Side-chain requirements of a minibinder directed at the toxin RelE

The target is the addiction module toxin RelE from Thermoactinomycetaceae.

Target sequence: MIEKYHPQFRDDLLFIASRLGRKRFQEFLIQLDRAIVQVIRNPYKAARLKYPPLTGFRKKKFFSVARPRKRQRPDLRLIYRYIPEKKTIYFAAVGFRIAQKPRNPHDVYQRAKKRDLSEGIENNSSSN

Starting minibinder sequence: QQEEEDREFKVKLLKIQARRVRATGGKVKSIKPYDPDSKEPNTVTLENGTRFVLFLFAPKSPEEADEATREALQ

This is the structural model for those sequences.
Amino acid sequence: MIEKYHPQFRDDLLFIASRLGRKRFQEFLIQLDRAIVQVIRNPYKAARLKYPPLTGFRKKKFFSVARPRKRQRPDLRLIYRYIPEKKTIYFAAVGFRIAQKPRNPHDVYQRAKKRDLSEGIENNSSSN
Amino acid sequence: QQEEEDREFKVKLLKIQARRVRATGGKVKSIKPYDPDSKEPNTVTLENGTRFVLFLFAPKSPEEADEATREALQ
């Protein structure tokens, strides 16, 4: 299995770090690692996204903390696409879901929609 | 002081990310060092062709990046 990331995925991590601070960012990274492992183990399990430009991508829901409150809903989304012919998982974005203000520019889906995702999906035999 | 704490923090973040590399097992074939020009993240390739990405935050030099990644993967 090959992990690939959109170049702006690092910007997502930096934004999350700025919102959480150092201690909470460490906990977030542990949770992100667990979400990535779960995606790698079963890339078909997470729900598909239905609408352009994210058609064909999937969303993995996860919590930013190890011990969420009872009835707390997952606050994070990991947006990815599995390319089975290349044994590759392409991670397009990670961020908070801001359901009460879905057009907020920091909402994970707004961040993902602005990206050029075509290069990460291309079957490029000359790519490194 | 503070530079030392920041370096330890960067290594700690890499160790968190390296957990899935160690859990997969197998021998490391290569480690692509951090390249700030390409925006490509660090890549660890296993001998079986499995590839992992480790995000290194603000290394001061390629030598720091290589050392931190090696330390995280030990």

All structures here are generated by a model, and the effects on binding are predicted from them rather than measured.

The first variant changes Q to V at position 17, in the binder's first helix, where the glutamine only grazes target L29 and D33. Predicted affinity decreases sharply, and the binder can no longer be placed with confidence. Valine branches close to the backbone and suits helices poorly, which may matter more than its greater hydrophobicity.

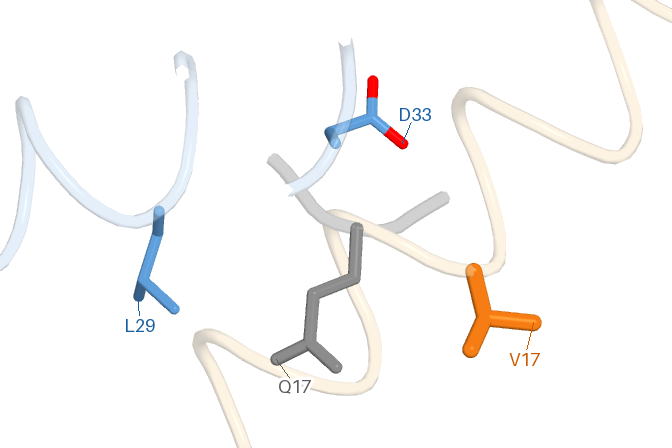
Q to V at position 17 beside target L29 and D33, with the old side chain gray, the new one orange and target residues blue. Only one of the repeated predictions is pictured each time, with dashes for its possible hydrogen bonds; a bond that most other predictions lack is treated as absent in the text.

Binder R20, in the same helix, forms salt bridges with target E3 and D33 and rests against I36 and V37. With R to K at position 20, computed binding goes down steeply, and no reliable complex emerges. Lysine keeps the charge, so the site probably also depends on arginine's reach and its broad guanidinium group, which can engage both carboxylates.

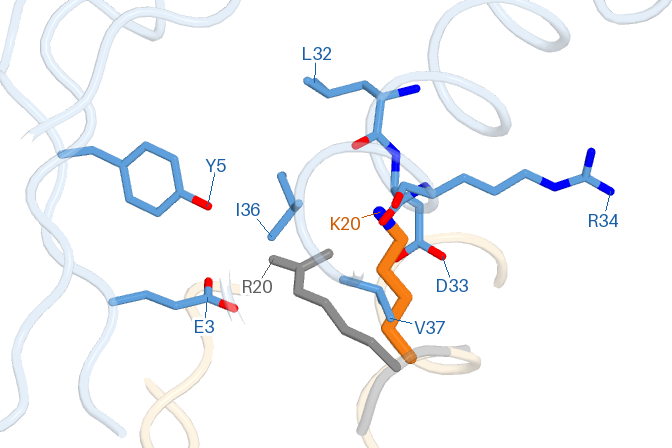
R to K at position 20, overlaid on the parent pose near target E3, D33, I36 and V37.

The next variant combines F to D at position 9 with R to E at position 51. Binder F9 lies against target R22 and Q26, while R51, in the third strand, pairs its backbone with target M1 and E3 and touches I2. The variant greatly underperforms the parent sequence in silico, and its placement is uncertain. Losing the aromatic surface or adding an acid near target E3 could each be responsible.

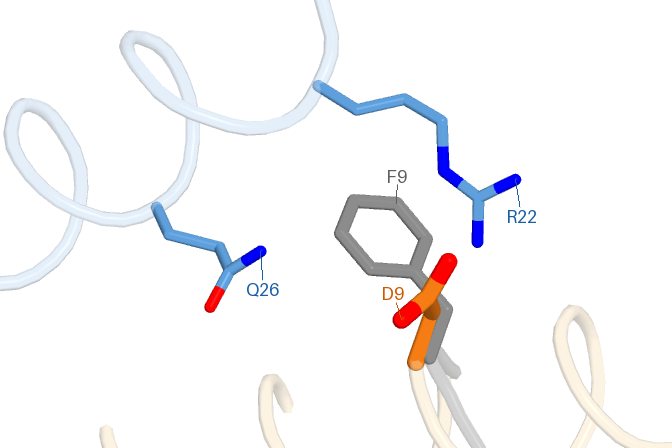
F to D at position 9, overlaid on the parent pose near target R22 and Q26.

Substituting K to L at position 12 removes a helical lysine that leans on target Q26. The decrease in predicted affinity is large, and no dependable binding mode remains. Leucine favors helices, so the difficulty may lie in bringing a branched, nonpolar group to a polar part of the target.

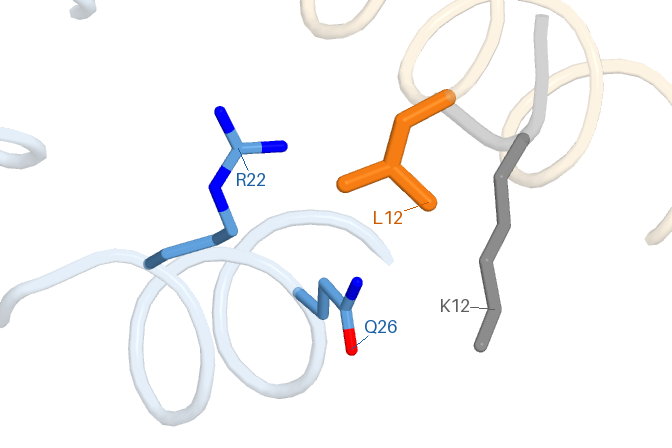
K to L at position 12, with target R22 and Q26.

Binder E5 makes only glancing contact with target R22. Changing E to W at position 5 sends computed binding far down and leaves the complex unresolved. The acid may offer useful charge complementarity near that arginine, or the indole may be too bulky, but so faint a contact explains little.

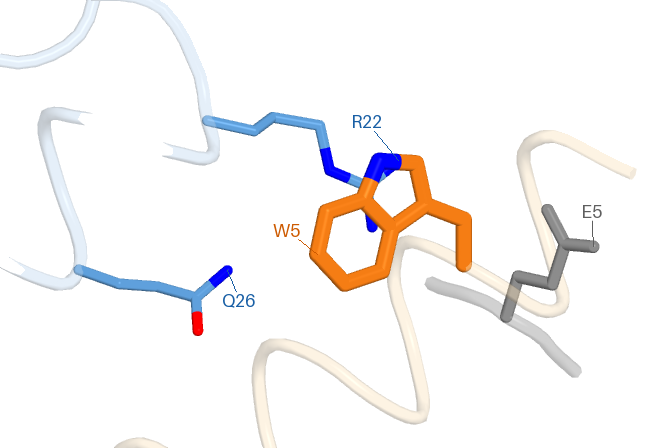
E to W at position 5, overlaid on the parent pose near target R22 and Q26.

The substitution A to N at position 58 alters a binder loop residue with no consistent target contact. This variant outperforms the starting design in silico and becomes the parent sequence. N58 just brushes target R10. A polar amide plausibly suits that neighbor better than a methyl group, although the contact is too light to establish the cause.

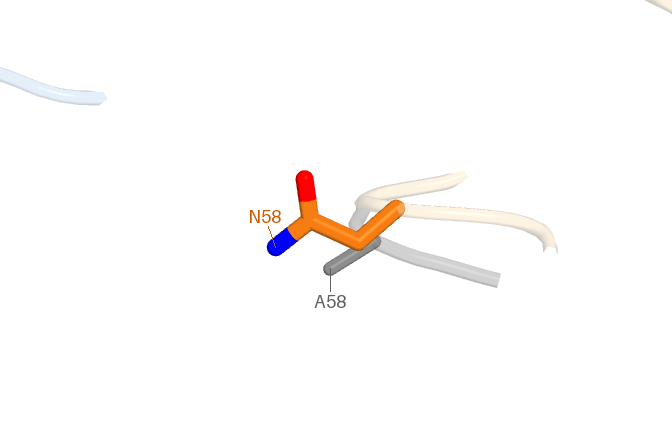
A to N at position 58, with no target residue close enough to be drawn.

Another variant pairs E to P at position 5 with Q to R at position 17, where the original residues lightly touch target R22 and D33, respectively. Predicted affinity decreases greatly, with no trustworthy arrangement of the chains. Proline may disturb the helix, and the new arginine may compete with binder R20 for target D33, but the effects cannot be separated.

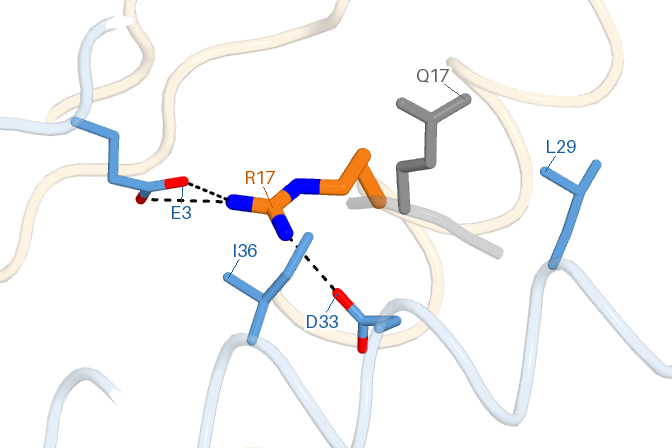
Q to R at position 17, with target E3, L29, D33 and I36.

Binder I16 sits against target L29 and I30, whereas Y34, in a binder loop, has no lasting partner on the target. Together, I to F at position 16 and Y to N at position 34 underperform by a wide margin in silico, yielding no credible complex. The rigid ring may fit poorly against the target helix, though losing the tyrosine could also unsettle the binder.

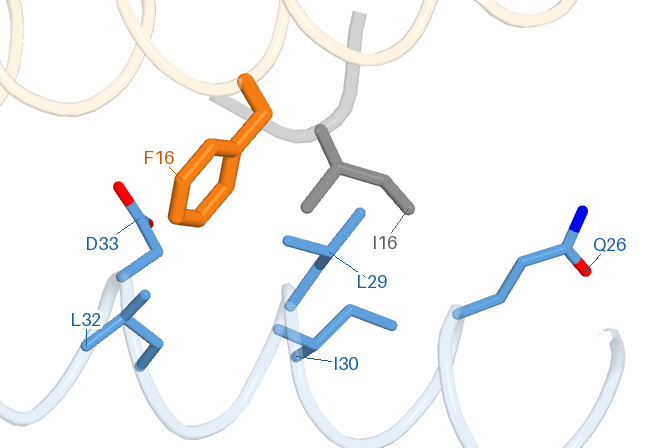
I to F at position 16, with target Q26, L29, I30, L32 and D33.

The following variant carries L to V at position 13 and F to L at position 57. Binder L13 contacts target F25 and L29, and the loop residue F57 contacts target L13, L14 and F25. Computed binding goes up substantially, and both substitutions enter the parent sequence. The smaller side chains keep the same partners. Elsewhere, binder Y34 settles against target R10, R20 leaves target I36, and R51 loses its backbone bond to target M1 and its contact with I2. Less bulk may let the binder seat more comfortably on this hydrophobic patch, but neither substitution can be credited alone.

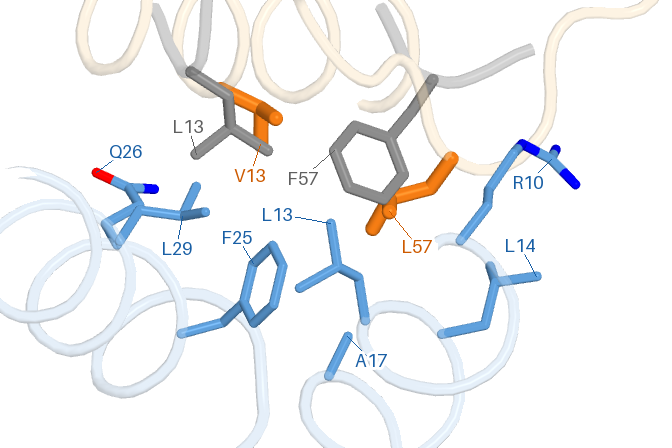
L to V at position 13 and F to L at position 57, with target residues including L13, L14, F25 and L29.

Changing D to E at position 6 lengthens an acid that forms a salt bridge with target R22. Predicted affinity decreases. The bridge persists, so the contacts do not explain the loss; the more flexible glutamate may cost more to hold in place.

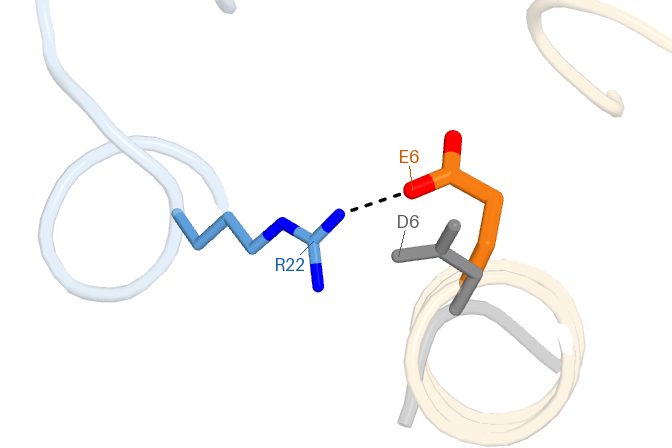
D to E at position 6, with target R22.

Next, E to R at position 5 accompanies Y to W at position 34. Binder E5 skims target R22, and Y34 now both rests on target R10 and hydrogen bonds to it. The pair underperforms the parent sequence in silico. R5 still skims R22, and W34 stays against R10 without the hydrogen bond, while the backbone of binder L56 also loses its bond to R10. These missing bonds, or repulsion between binder R5 and target R22, may account for the result.

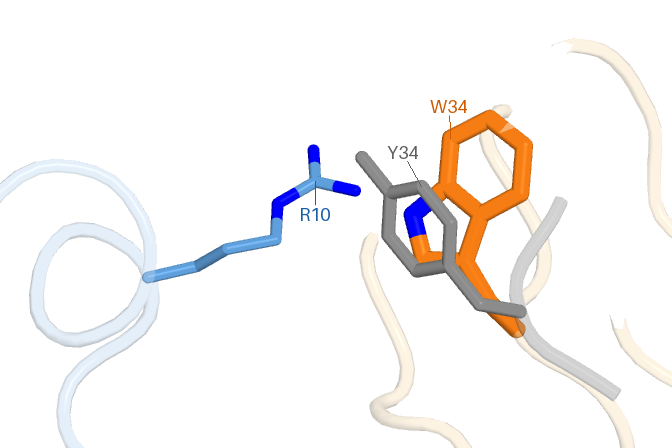
Y to W at position 34, with target R10.

The substitution R to E at position 20 reverses the charge of the residue that bridges target E3 and D33 and lies against D33 and V37. Computed binding goes down drastically, and the binder finds no well-defined position. Repulsion from the two target acids is the likely cause.

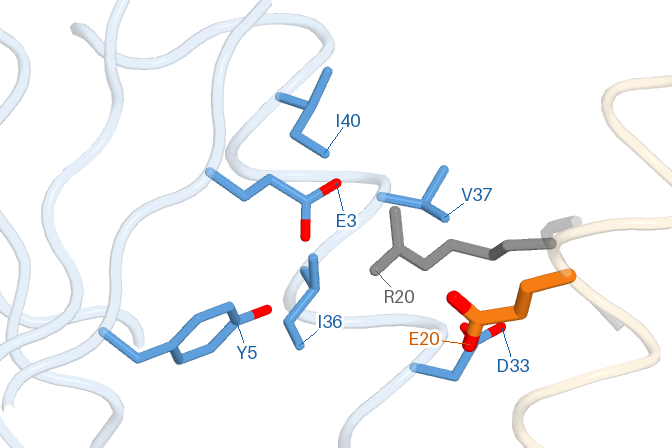
R to E at position 20, overlaid on the parent pose near target E3, D33, I36 and V37.

A further variant joins F to N at position 9 with L to M at position 57. Binder F9 covers target R22 and Q26, and L57 meets target L13, L14 and F25. A large decrease in predicted affinity follows. M57 retains the leucine's partners, but N9 reaches only R22, and binder V13 loses target F25. Binder R20 shifts its packing from target D33 and V37 to I36, while R51 gains contact with target I2 and a backbone bond to E3. Poorer packing along the first helix is a plausible reason, although methionine may contribute.

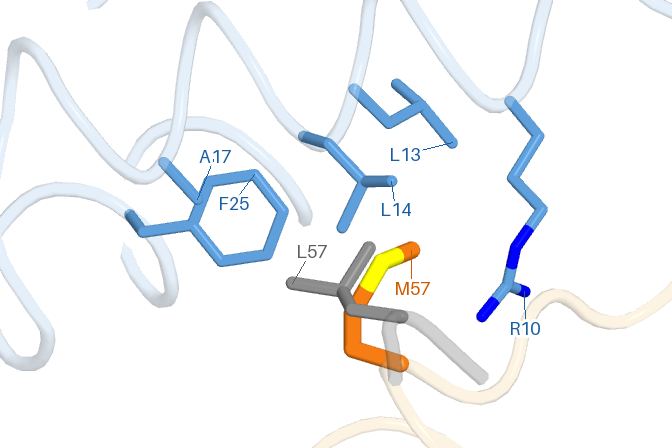
L to M at position 57, with target R10, L13, L14, A17 and F25.

Binder T50, in the third strand, makes no sustained contact with the target. With T to D at position 50, predicted affinity increases, and the substitution is kept in the parent sequence. D50 hydrogen bonds to the backbone of target M1. Binder R51 recovers its backbone bond to M1 and its contact with target I2, and R20 again reaches target I36. The aspartate appears to secure the end of the strand pairing, perhaps helped by the target's positively charged amino terminus.

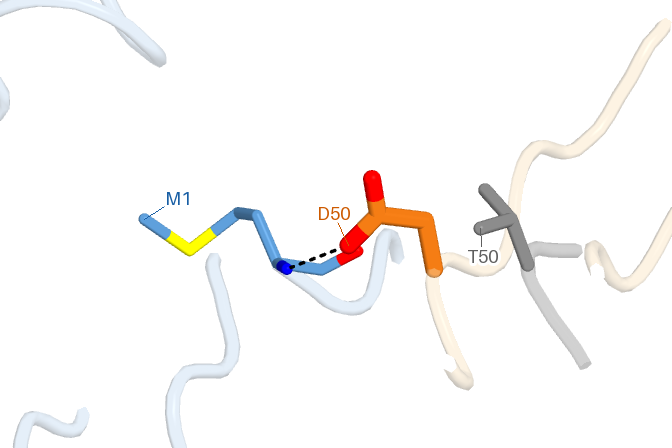
T to D at position 50, with target M1.

In this background, R to F at position 20 replaces an arginine that pairs with target E3 and D33 and lies across D33, I36 and V37. The variant underperforms severely in silico and gives no reliable structure for the complex. A phenyl ring could supply nonpolar contact but cannot form salt bridges, which suggests that packing alone is insufficient here.

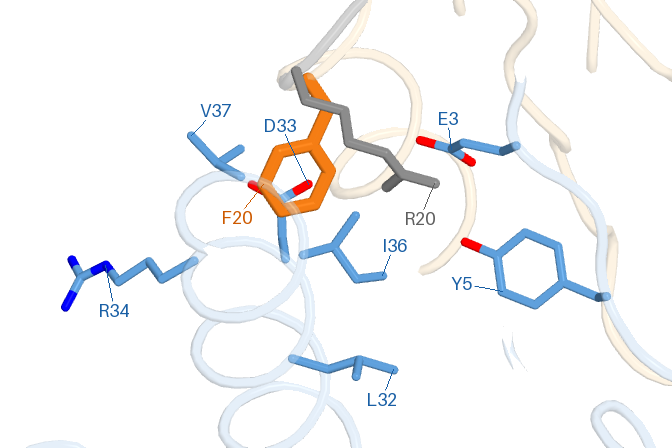
R to F at position 20, overlaid on the parent pose near target E3, D33, I36 and V37.

Binder V53 hydrogen bonds through its backbone to target E3 and nestles against Y5. On changing V to I at position 53, computed binding goes down markedly. I53 still touches Y5, but the bond to E3 disappears, as does the backbone bond between binder R51 and target M1. The added methyl group may push the paired strands apart.

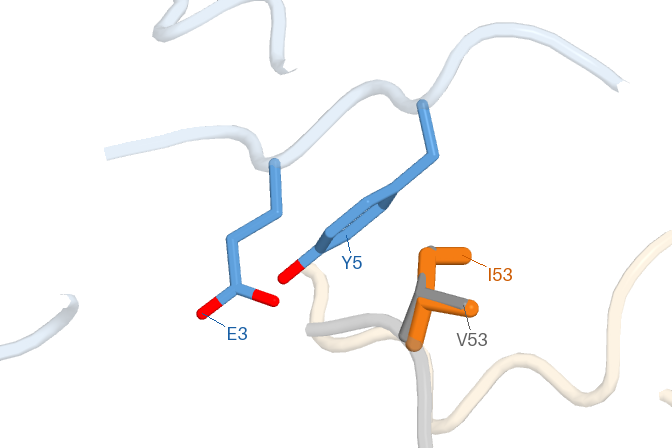
V to I at position 53, with target E3 and Y5.

The substitution D to I at position 66 falls in the binder's second helix, where the aspartate has no regular target contact. Predicted affinity is essentially unchanged, and the parent sequence is retained. Isoleucine likewise finds no steady partner, which probably explains why so different a side chain is tolerated.

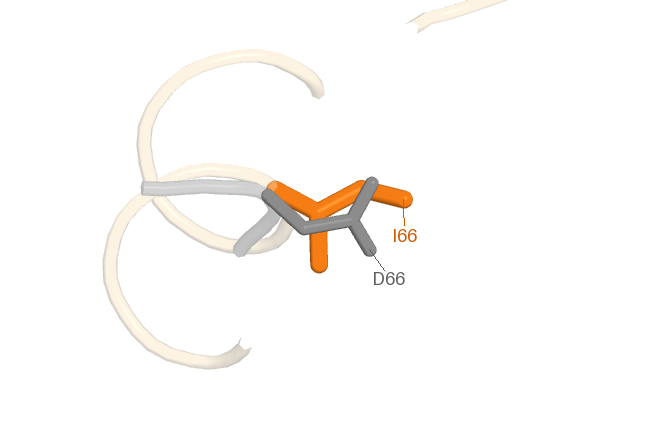
D to I at position 66, with no target residue close enough to be drawn.

The change of R to E at position 20 recurs, now with D50 present and the arginine engaging target E3, D33, I36 and V37. Computed binding again goes down steeply, with no convincing placement of the binder. The added bond at the strand end apparently cannot offset an acid facing two others.

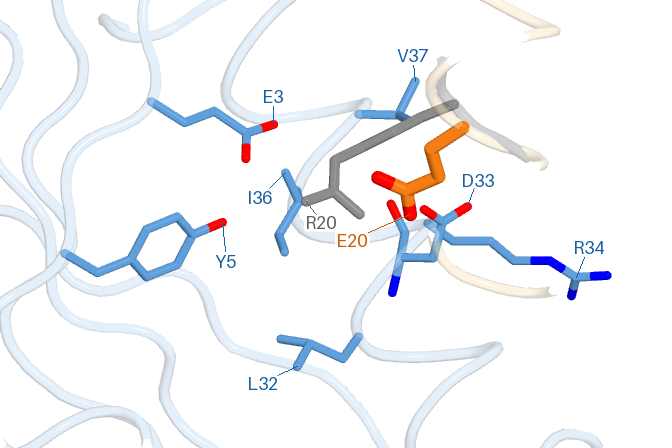
R to E at position 20, overlaid on the parent pose near target E3, Y5, D33, I36 and V37.

The best design overall carries L to V at position 13, T to D at position 50, F to L at position 57 and A to N at position 58. It far outperforms the starting sequence in silico, and its interface is predicted with confidence.

Final sequence: QQEEEDREFKVKVLKIQARRVRATGGKVKSIKPYDPDSKEPNTVTLENGDRFVLFLLNPKSPEEADEATREALQ

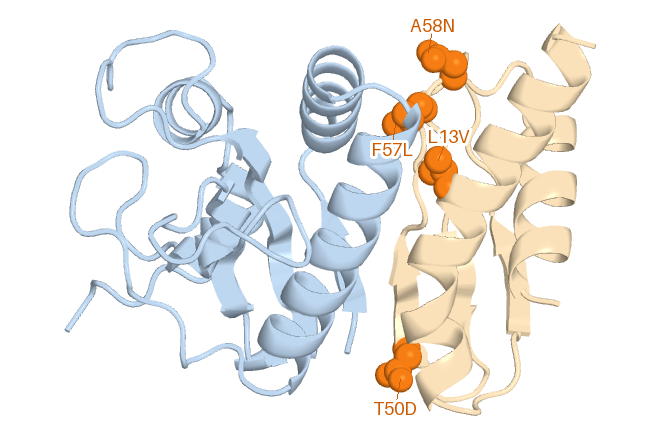
The final complex, with the target pale blue, the binder pale orange and side chains that differ from the start as orange spheres.

The predictions favor a binder that engages RelE through a helix, a strand and a loop. On the helix, the clearest preference is for arginine at position 20, spanning target E3 and D33, where lysine, glutamate and phenylalanine all greatly decrease predicted affinity. Binder D6 and F9 supply a short acid and an aromatic surface at target R22, K12 meets target Q26, and the aliphatic V13 and I16 cover target F25, L29 and I30. On the strand, the favored arrangement has aspartate at position 50 beside target M1, backbone pairing through position 51 and a compact valine at position 53. In the loop, binder F55 lies against target Y5, F9, R10 and L13, leucine at position 57 is favored in combination with V13, and asparagine is preferred to alanine at position 58. The predictions argue against enlarging positions 6 and 53 or placing tryptophan at 5, leucine at 12 or valine at 17. More tentatively, since the evidence comes from paired substitutions, they also disfavor small polar residues at binder position 9 and the loss of hydrogen bonds to target R10.